The starting design is a helical minibinder of 92 residues, set against an immunity protein 35 domain-containing protein from Burkholderiales. All structures here are computed, and each gain or loss in binding is a prediction rather than a measurement.

Target sequence: MTTQHTADEAVQAYLRRLEQAMDNFGSALPVNANRPPHQLAITSIDEHDFGWVYFYDSAEYVKTGDFLHSLAGNAPVIVDRTTCKLYSCGTAHPVEYYVEEFRKGVRRPL

Starting design: SKLKRLLKEVAEEIQEAAENGELAEEFANKMKKWIELLMSADDDDKKIDEIIDKLIFNVDWFMTNPDVSKKIEKLSKRLLDILEEFKEERSQ

This is the structural model for those sequences.
Amino acid sequence: MTTQHTADEAVQAYLRRLEQAMDNFGSALPVNANRPPHQLAITSIDEHDFGWVYFYDSAEYVKTGDFLHSLAGNAPVIVDRTTCKLYSCGTAHPVEYYVEEFRKGVRRPL
Amino acid sequence: SKLKRLLKEVAEEIQEAAENGELAEEFANKMKKWIELLMSADDDDKKIDEIIDKLIFNVDWFMTNPDVSKKIEKLSKRLLDILEEFKEERSQ
């Protein structure tokens, strides 16, 4: 049975990996050559019977409120209380859509 | 300008998609605000370049989501084409 502390640690580890993926995304393209590294911060956590839903955004946006630093593709993360597996929510639909898919067992773990 | 008019058209289509439940309202609102920032950044070349780069990244990153519909993918690619043309004109 997963605690929220353990869930926090799992999500933080995922966010560190996501930062690296974002930094490497399109890195060969000239437009991306000199971008500063991405840093992500958890913004809120919703608890459910199945576990938690973690929201995040760029750390700079959280710190400054400067919309220039906000993220558009920052899909929330579901943590399963029983397995500690992580599931991405996507961003094309409301978070409730992805929670329902998770409950139905149709989402694949990260 | 022609590019600013095209950006406005795309912003309206993004909003319409959100109203029809085809796109999350949060994403649509962010895209609309990014476009508004770009359109209001007159004569600040460094700020315009930064906004364009950030918007291109966010749209490209958004499209990596596996549940993005073909309609939204096409709209997103159209936005990217407009932004790239905007950037090319500025490099002349």
């Amino acid at each position: 049975m997963t605690t929220q502390h353990t869930a926090d640690e799992a999500v933080q580890a995922y966010l560190r990996r996501l930062e690296q993926a974002m930094d490497n995304f399109g890195s060969a393209l000239p437009v991306n050559a000199n971008r500063p590294p991405h840093q992500l911060a958890i913004t809120s956590i919703d608890e459910h019977d199945f576990g938690w839903v973690y929201f995040y955004d760029s750390a700079e946006y959280v710190k400054t409120g400067d919309f220039l630093h906000s993220l558009a593709g920052n899909a929330p993360v579901i943590v399963d209380r029983t397995t500690c597996k992580l599931y991405s929510c996507g961003t094309a639909h409301p978070v409730e859509y992805y929670v329902e898919e998770f409950r139905k067992g149709v989402r694949r773990p990260l | 300008s022609k590019l600013k008019r095209l950006l406005k058209e795309v912003a309206e289509e993004i909003q319409e998609a959100a109203e029809n439940g085809e796109l999350a309202e949060e994403f649509a609102n962010k895209m609309k605000k990014w476009i508004e920032l770009l359109m209001s950044a007159d004569d600040d070349d460094k700020k315009i370049d930064e906004i364009i780069d950030k918007l291109i990244f966010n749209v490209d990153w958004f499209m990596t989501n596996p549940d993005v519909s073909k309609k939204i993918e096409k709209l997103s690619k159209r936005l990217l084409d407009i932004l790239e043309e905007f950037k090319e004109e500025r490099s002349q």

The binder sits mainly on its second and third helices. From helix 2, K33, W34 and L37 gather around the target's F67, while K30 forms a salt bridge with the target's D57. From helix 3, F57 and W61 lie against the target helix bearing M22 and F25, and N58 hydrogen-bonds to the backbone of the target's A72. The binder's loop residues A24, N65 and D67 reach the target's A92, T91 and Y98, respectively.

## Variant 1: A24V and K33T

Together, A24V and K33T are expected to reduce affinity relative to the starting design. The binder's V24 touches the target's A92 and H93 but loses alanine's backbone hydrogen bond to A92, while T33 still meets the target's F67. A branched side chain may fit this loop poorly, though either change could be responsible.

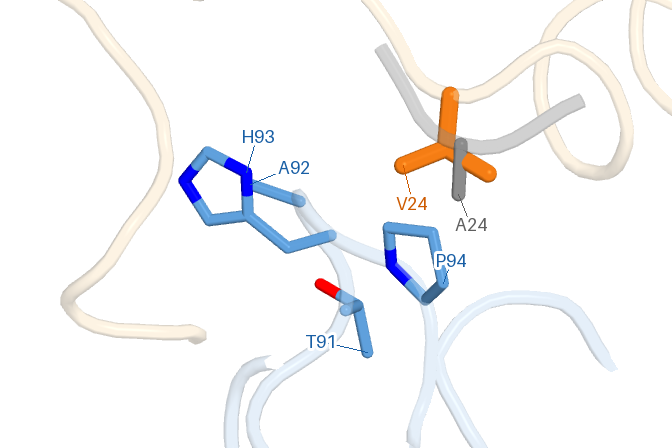
A24V beside the target's T91, A92, H93 and P94, with the old side chain gray, the new one orange and target residues blue. The close-ups each come from a single predicted structure, whose polar contacts are dashed; a bond that most other predictions lack is treated as absent in the text.

## Variant 2: W34F and N58L

Predicted affinity falls sharply with W34F and N58L. The changes shrink the ring beside the target's F67 and S70 and remove the amide that bonds to its A72 backbone. The model cannot place this variant reliably, so there are no new contacts to interpret.

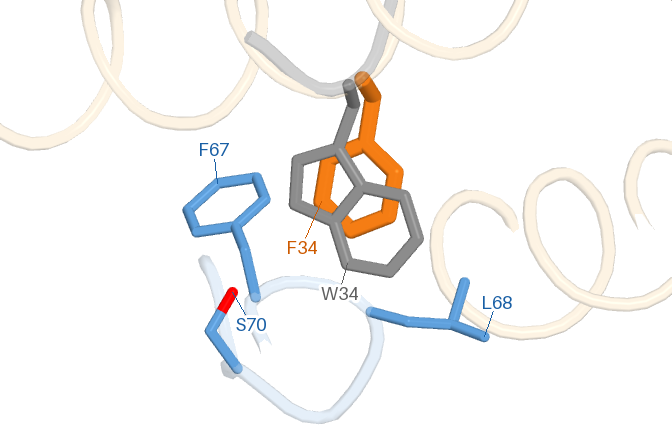
W34F laid onto the earlier design's pose, with the target's F67, L68 and S70.

## Variant 3: K33R and N58L

Pairing K33R with N58L is expected to reduce affinity. The binder's R33 keeps lysine's contact with the target's F67, but L58 only grazes the target's L71 and cannot hydrogen-bond to its A72. The binder's D67 also loses its bond to the target's Y98. Leucine seems poorly suited to this exposed backbone.

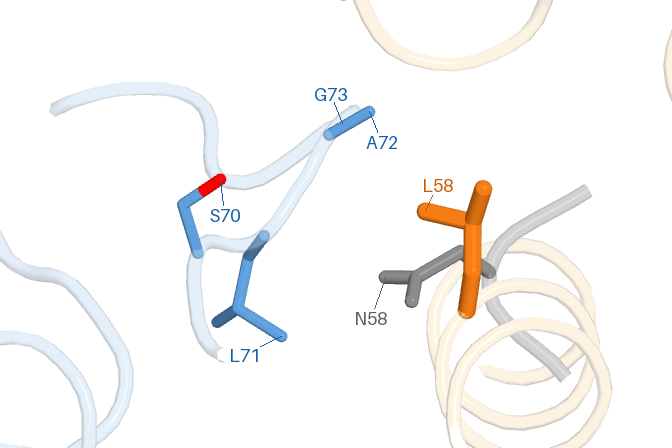
N58L with the target's S70, L71, A72 and G73.

## Variant 4: N58L and D67L

A large loss of affinity is expected from N58L with D67L. Both replace a hydrogen-bonding side chain with a hydrocarbon, one facing the target's A72 and the other its Y98. No dependable binding arrangement emerges, so the cause remains uncertain.

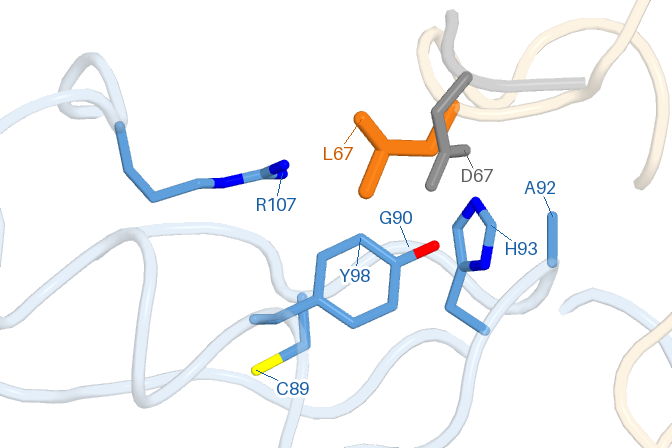
D67L laid onto the earlier design's pose, with the target's G90, A92, Y98 and R107.

## Variant 5: N58K and D67L

N58K and D67L are expected to reduce affinity. The binder's K58 bonds to the backbone of the target's L68 and S70 instead of A72, and L67 leaves the target's Y98 for G90. The binder's F27 also slips off the target's A72. The new bonds apparently do not make up for what is lost.

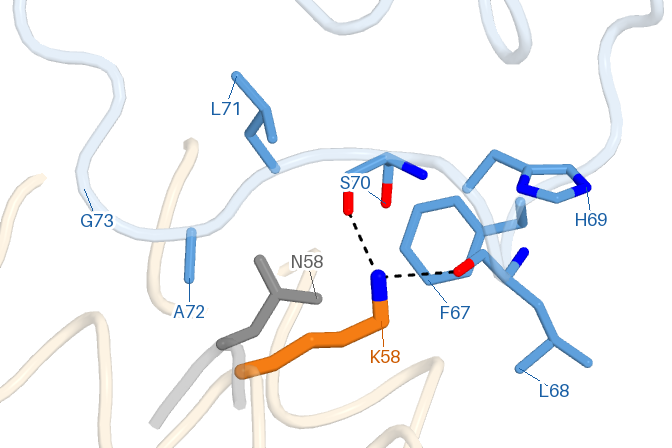
N58K with the target's L68, S70, L71 and A72.

## Variant 6: K33R and D60A

The combination of K33R and D60A is expected to enhance affinity, and it becomes the running best. The binder's R33 stays against the target's F67, while A60 keeps the contact with the target's F25 and adds L29. A methyl group plausibly suits this hydrophobic patch better than a carboxylate, although neither change is tried alone.

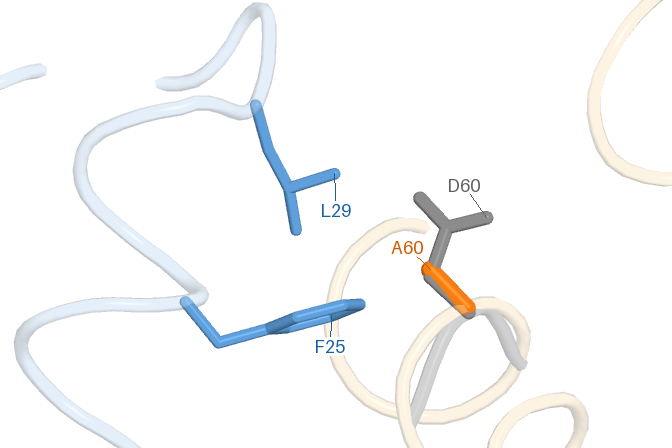
D60A with the target's F25 and L29.

## Variant 7: K30L and R33V

Compared with the new running best, K30L and R33V are expected to reduce affinity greatly. Leucine cannot make the hydrogen bonds that the binder's K30 forms with the target's S70 and L71, and valine has less reach toward the target's F67. The variant's placement is too uncertain to show which matters more.

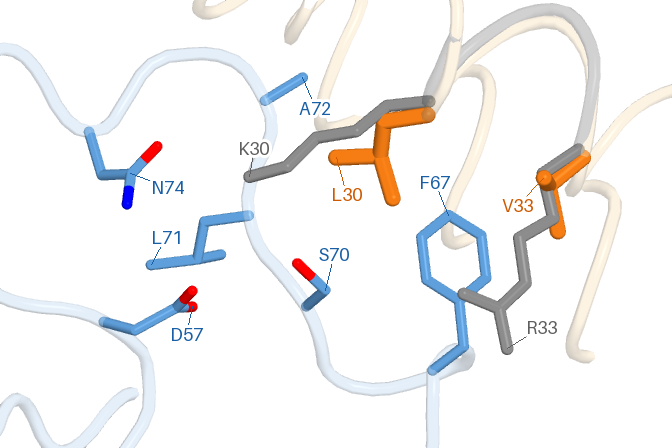
K30L and R33V laid onto the earlier design's pose, with the target's D57, F67, S70 and L71.

## Variant 8: N58V and W61T

With N58V and W61T, expected affinity is about unchanged, and the running best stays. The binder's V58 touches the target's L71 and A72 without a hydrogen bond, and T61 gives up the target's L18, A21 and F25. The binder shifts, bringing its F27 against the target's G73 and N74 and giving its A24 a backbone bond to the target's T91, which may compensate.

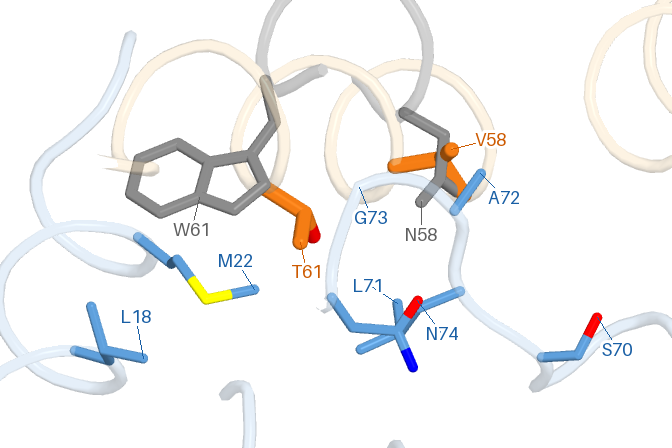
W61T and N58V with the target's L18, M22, A72, G73 and N74.

## Variant 9: A24S and W34F

A24S with W34F is expected to enhance affinity, and both are carried forward. The binder's S24 keeps the backbone bond to the target's A92 and adds a bond to the backbone of T91, as a small hydroxyl side chain can. The binder's F34 settles against the target's F67 and L68, and its N58 gains a bond to the target's S70 backbone. Phenylalanine is thus acceptable here, so its failure in variant 2 probably depended on N58L.

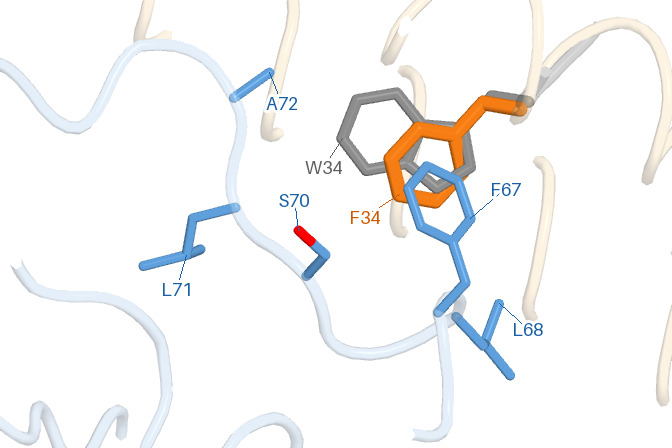
W34F with the target's F67, L68, S70, L71 and A72.

## Variant 10: K30E and A60R

Expected affinity drops steeply with K30E and A60R. The binder's E30 loses the salt bridge to the target's D57 and the bond to its L71 backbone, and it brings like charges together. The binder's R60 keeps the target's F25 but loses L29. Charge reversal is a likely cause, though arginine may contribute.

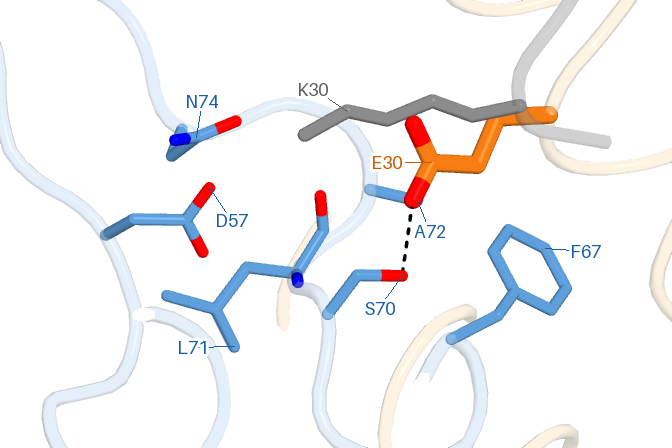
K30E with the target's D57, F67, S70 and L71.

## Variant 11: K30Q and R33V

K30Q and R33V are expected to reduce affinity substantially. The binder's Q30 hydrogen-bonds to the target's S70, L71 and A72, and V33 still touches the target's F67, but the salt bridge to its D57 is gone. This suggests that hydrogen bonds cannot stand in for the positive charge, with the caveat that R33V is also present.

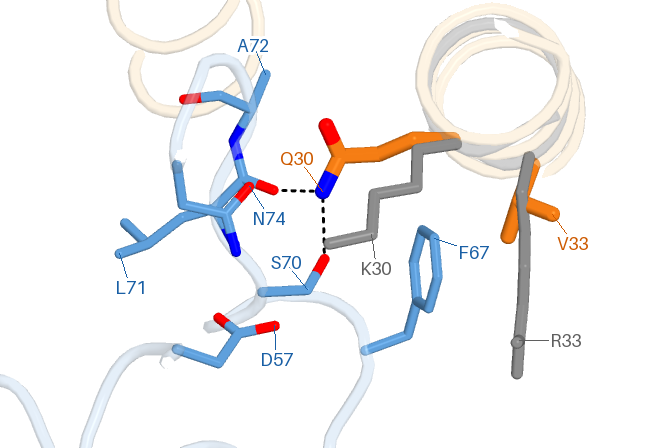
K30Q and R33V with the target's D57, F67, S70, L71 and A72.

## Variant 12: E19K and N65D

E19K and N65D are expected to enhance affinity, making this the running best. Position 19, in the binder's first helix, has no lasting target contact before or after. The binder's D65 bonds to the backbone of the target's T91 and adds contact with G90. A carboxylate is a good acceptor for backbone amides, but a longer-range charge effect from K19 is also possible.

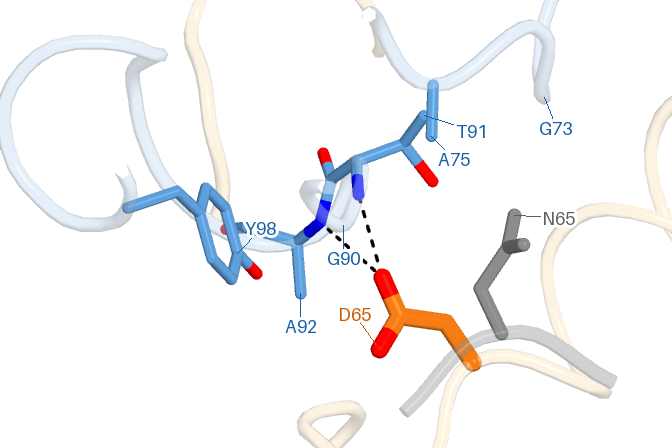
N65D with the target's G90, T91, A92 and Y98.

## Variant 13: F57G and V68L

Affinity is expected to decline with F57G and V68L. Glycine gives up the ring's contacts with the target's M22, F25, G26, L29 and H38, and may also destabilize the binder's helix. The binder's L68 meets the target's A92 more fully than valine does, apparently too little to compensate.

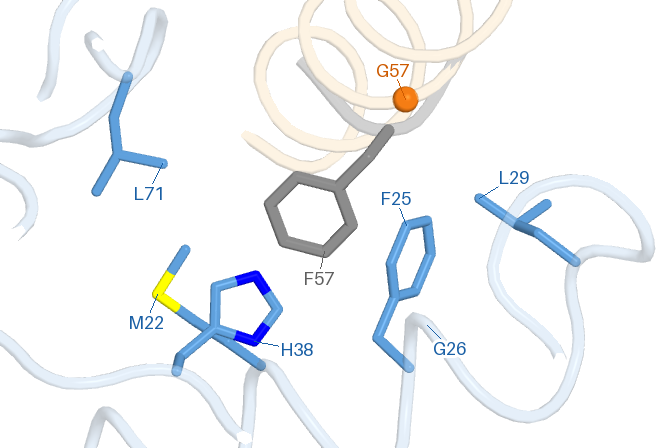
F57G with the target's M22, F25, G26, L29 and H38.

## Variant 14: K30I and K87R

A marked reduction in affinity is expected from K30I and K87R. The binder's I30 still touches the target's F67 and A72 but loses the polar links to D57, S70 and L71. The binder's R87 gains a bond to the target's P30 backbone. Every variant replacing the binder's K30 fares much worse, with differing companion changes, which points to the lysine itself.

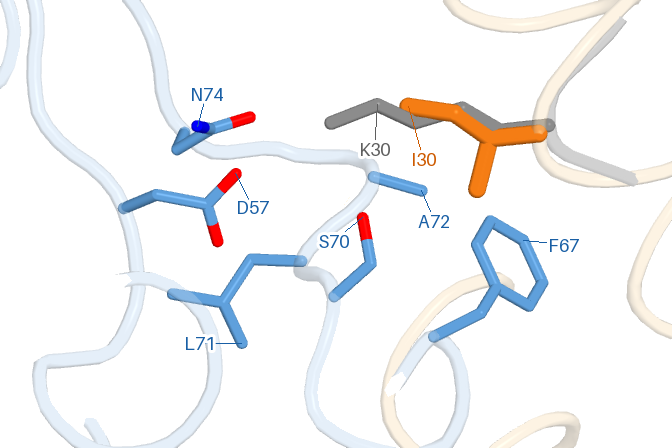
K30I with the target's D57, F67, S70, L71 and A72.

## Variant 15: D53N and N58L

The changes D53N and N58L are expected to reduce affinity. The binder's N53 trades contact with the target's V31 and a bond to its N32 backbone for contact with A33. The binder's L58 stays against the target's L71 and A72 but forfeits the backbone bonds to S70 and A72. Either loss could matter.

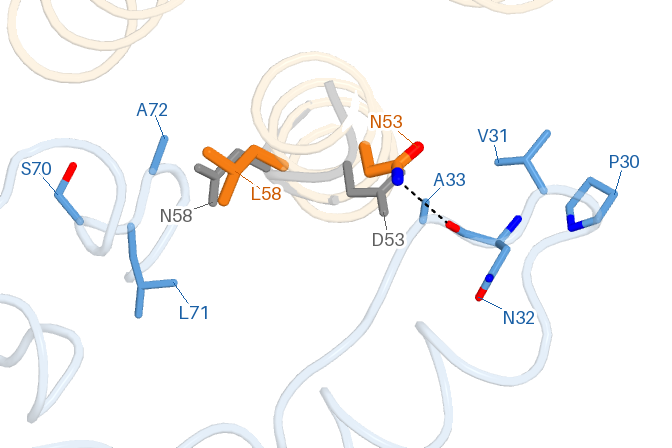
N58L and D53N with the target's V31, N32, A33, S70 and A72.

## Variant 16: K47R and N58L

Lower affinity is expected when K47R accompanies N58L. The binder's R47 brushes the target's D66 and L68, where lysine makes no lasting contact. The binder's L58 again lacks asparagine's hydrogen bonds, and its K30 and W61 lose theirs to the target's S70 and G73. Leucine appears to disturb the surrounding polar network.

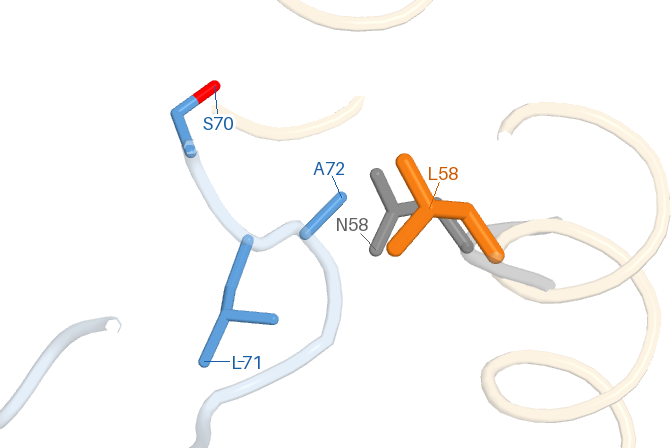
N58L with the target's S70, L71 and A72.

## Variant 17: K47R and S69E

K47R and S69E are expected to leave affinity much the same, and neither is kept. The binder's R47 now forms a salt bridge with the target's D66 and touches L68, while E69 just reaches the target's H93. An exposed salt bridge may add little, and the result points to N58L as the liability in variant 16.

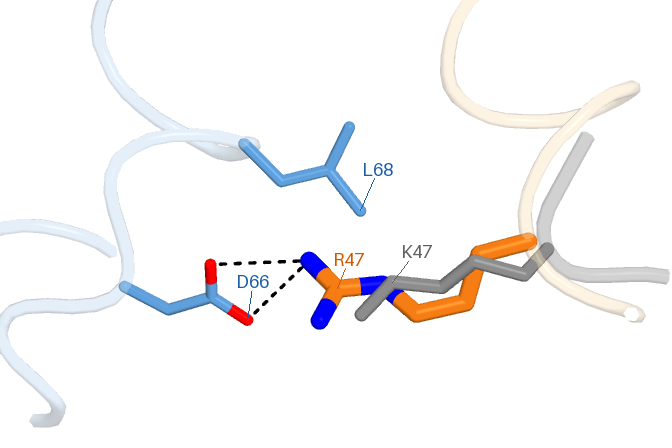
K47R with the target's D66 and L68.

## Variant 18: D53Y and D65N

With D53Y and D65N, the model expects reduced affinity. The binder's Y53 lies against the target's V31 and R35 but loses the bond to the N32 backbone. The binder's N65 keeps the target's G90 but loses the bond to T91. Aspartate may suit both positions better, though the effects cannot be separated.

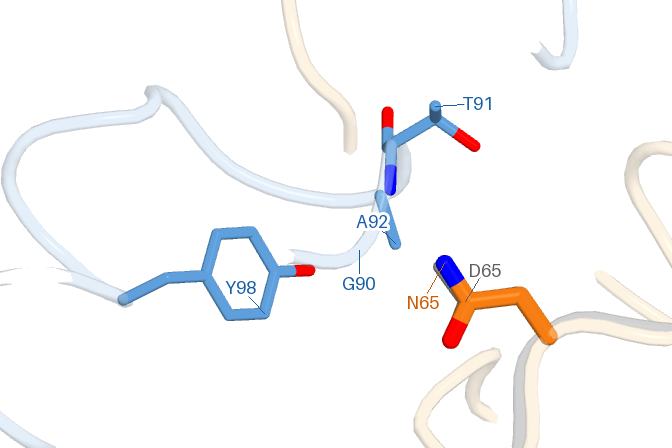
D65N with the target's G90, T91, A92 and Y98.

## The final design

Variant 12 is the best overall. It carries E19K, A24S, K33R, W34F, D60A and N65D, and is expected to bind far more strongly than the starting design, with a confidently modelled interface.

Final sequence: SKLKRLLKEVAEEIQEAAKNGELSEEFANKMKRFIELLMSADDDDKKIDEIIDKLIFNVAWFMTDPDVSKKIEKLSKRLLDILEEFKEERSQ

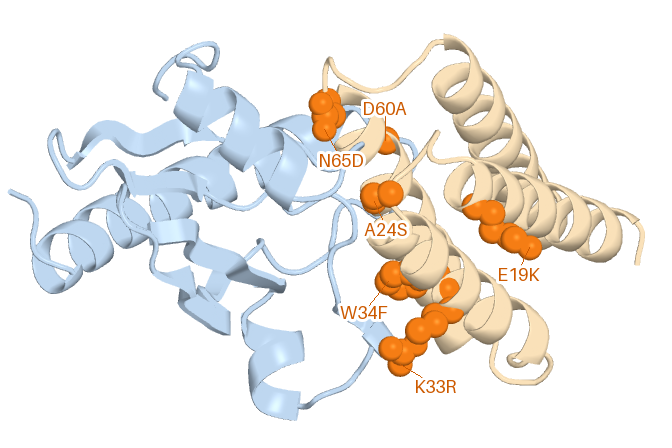
The final complex, with the target pale blue, the binder pale orange and side chains that differ from the start as orange spheres.

## What this target wants

The predictions most clearly favor lysine at binder position 30, pairing with the target's D57 and bonding to its S70 and L71. They also favor the binder's N58 against the backbone of the target's S70 and A72. Along the target's G90 to Y98 stretch, they favor small polar residues: the binder's S24, D65 and D67. The binder's D53 similarly meets the target's N32 backbone.

The hydrophobic contacts come from the binder's F34 and the long side chain of R33 at the target's F67, and from the binder's F57, A60 and W61 around the target's F25. The binder's W61 and N58 can be exchanged together for threonine and valine, but with a shifted fit and no predicted gain.

Since every change is tried in a pair, these preferences are inferences. The predictions argue against neutral or acidic residues at binder position 30, leucine at 58 or 67, and glycine at 57.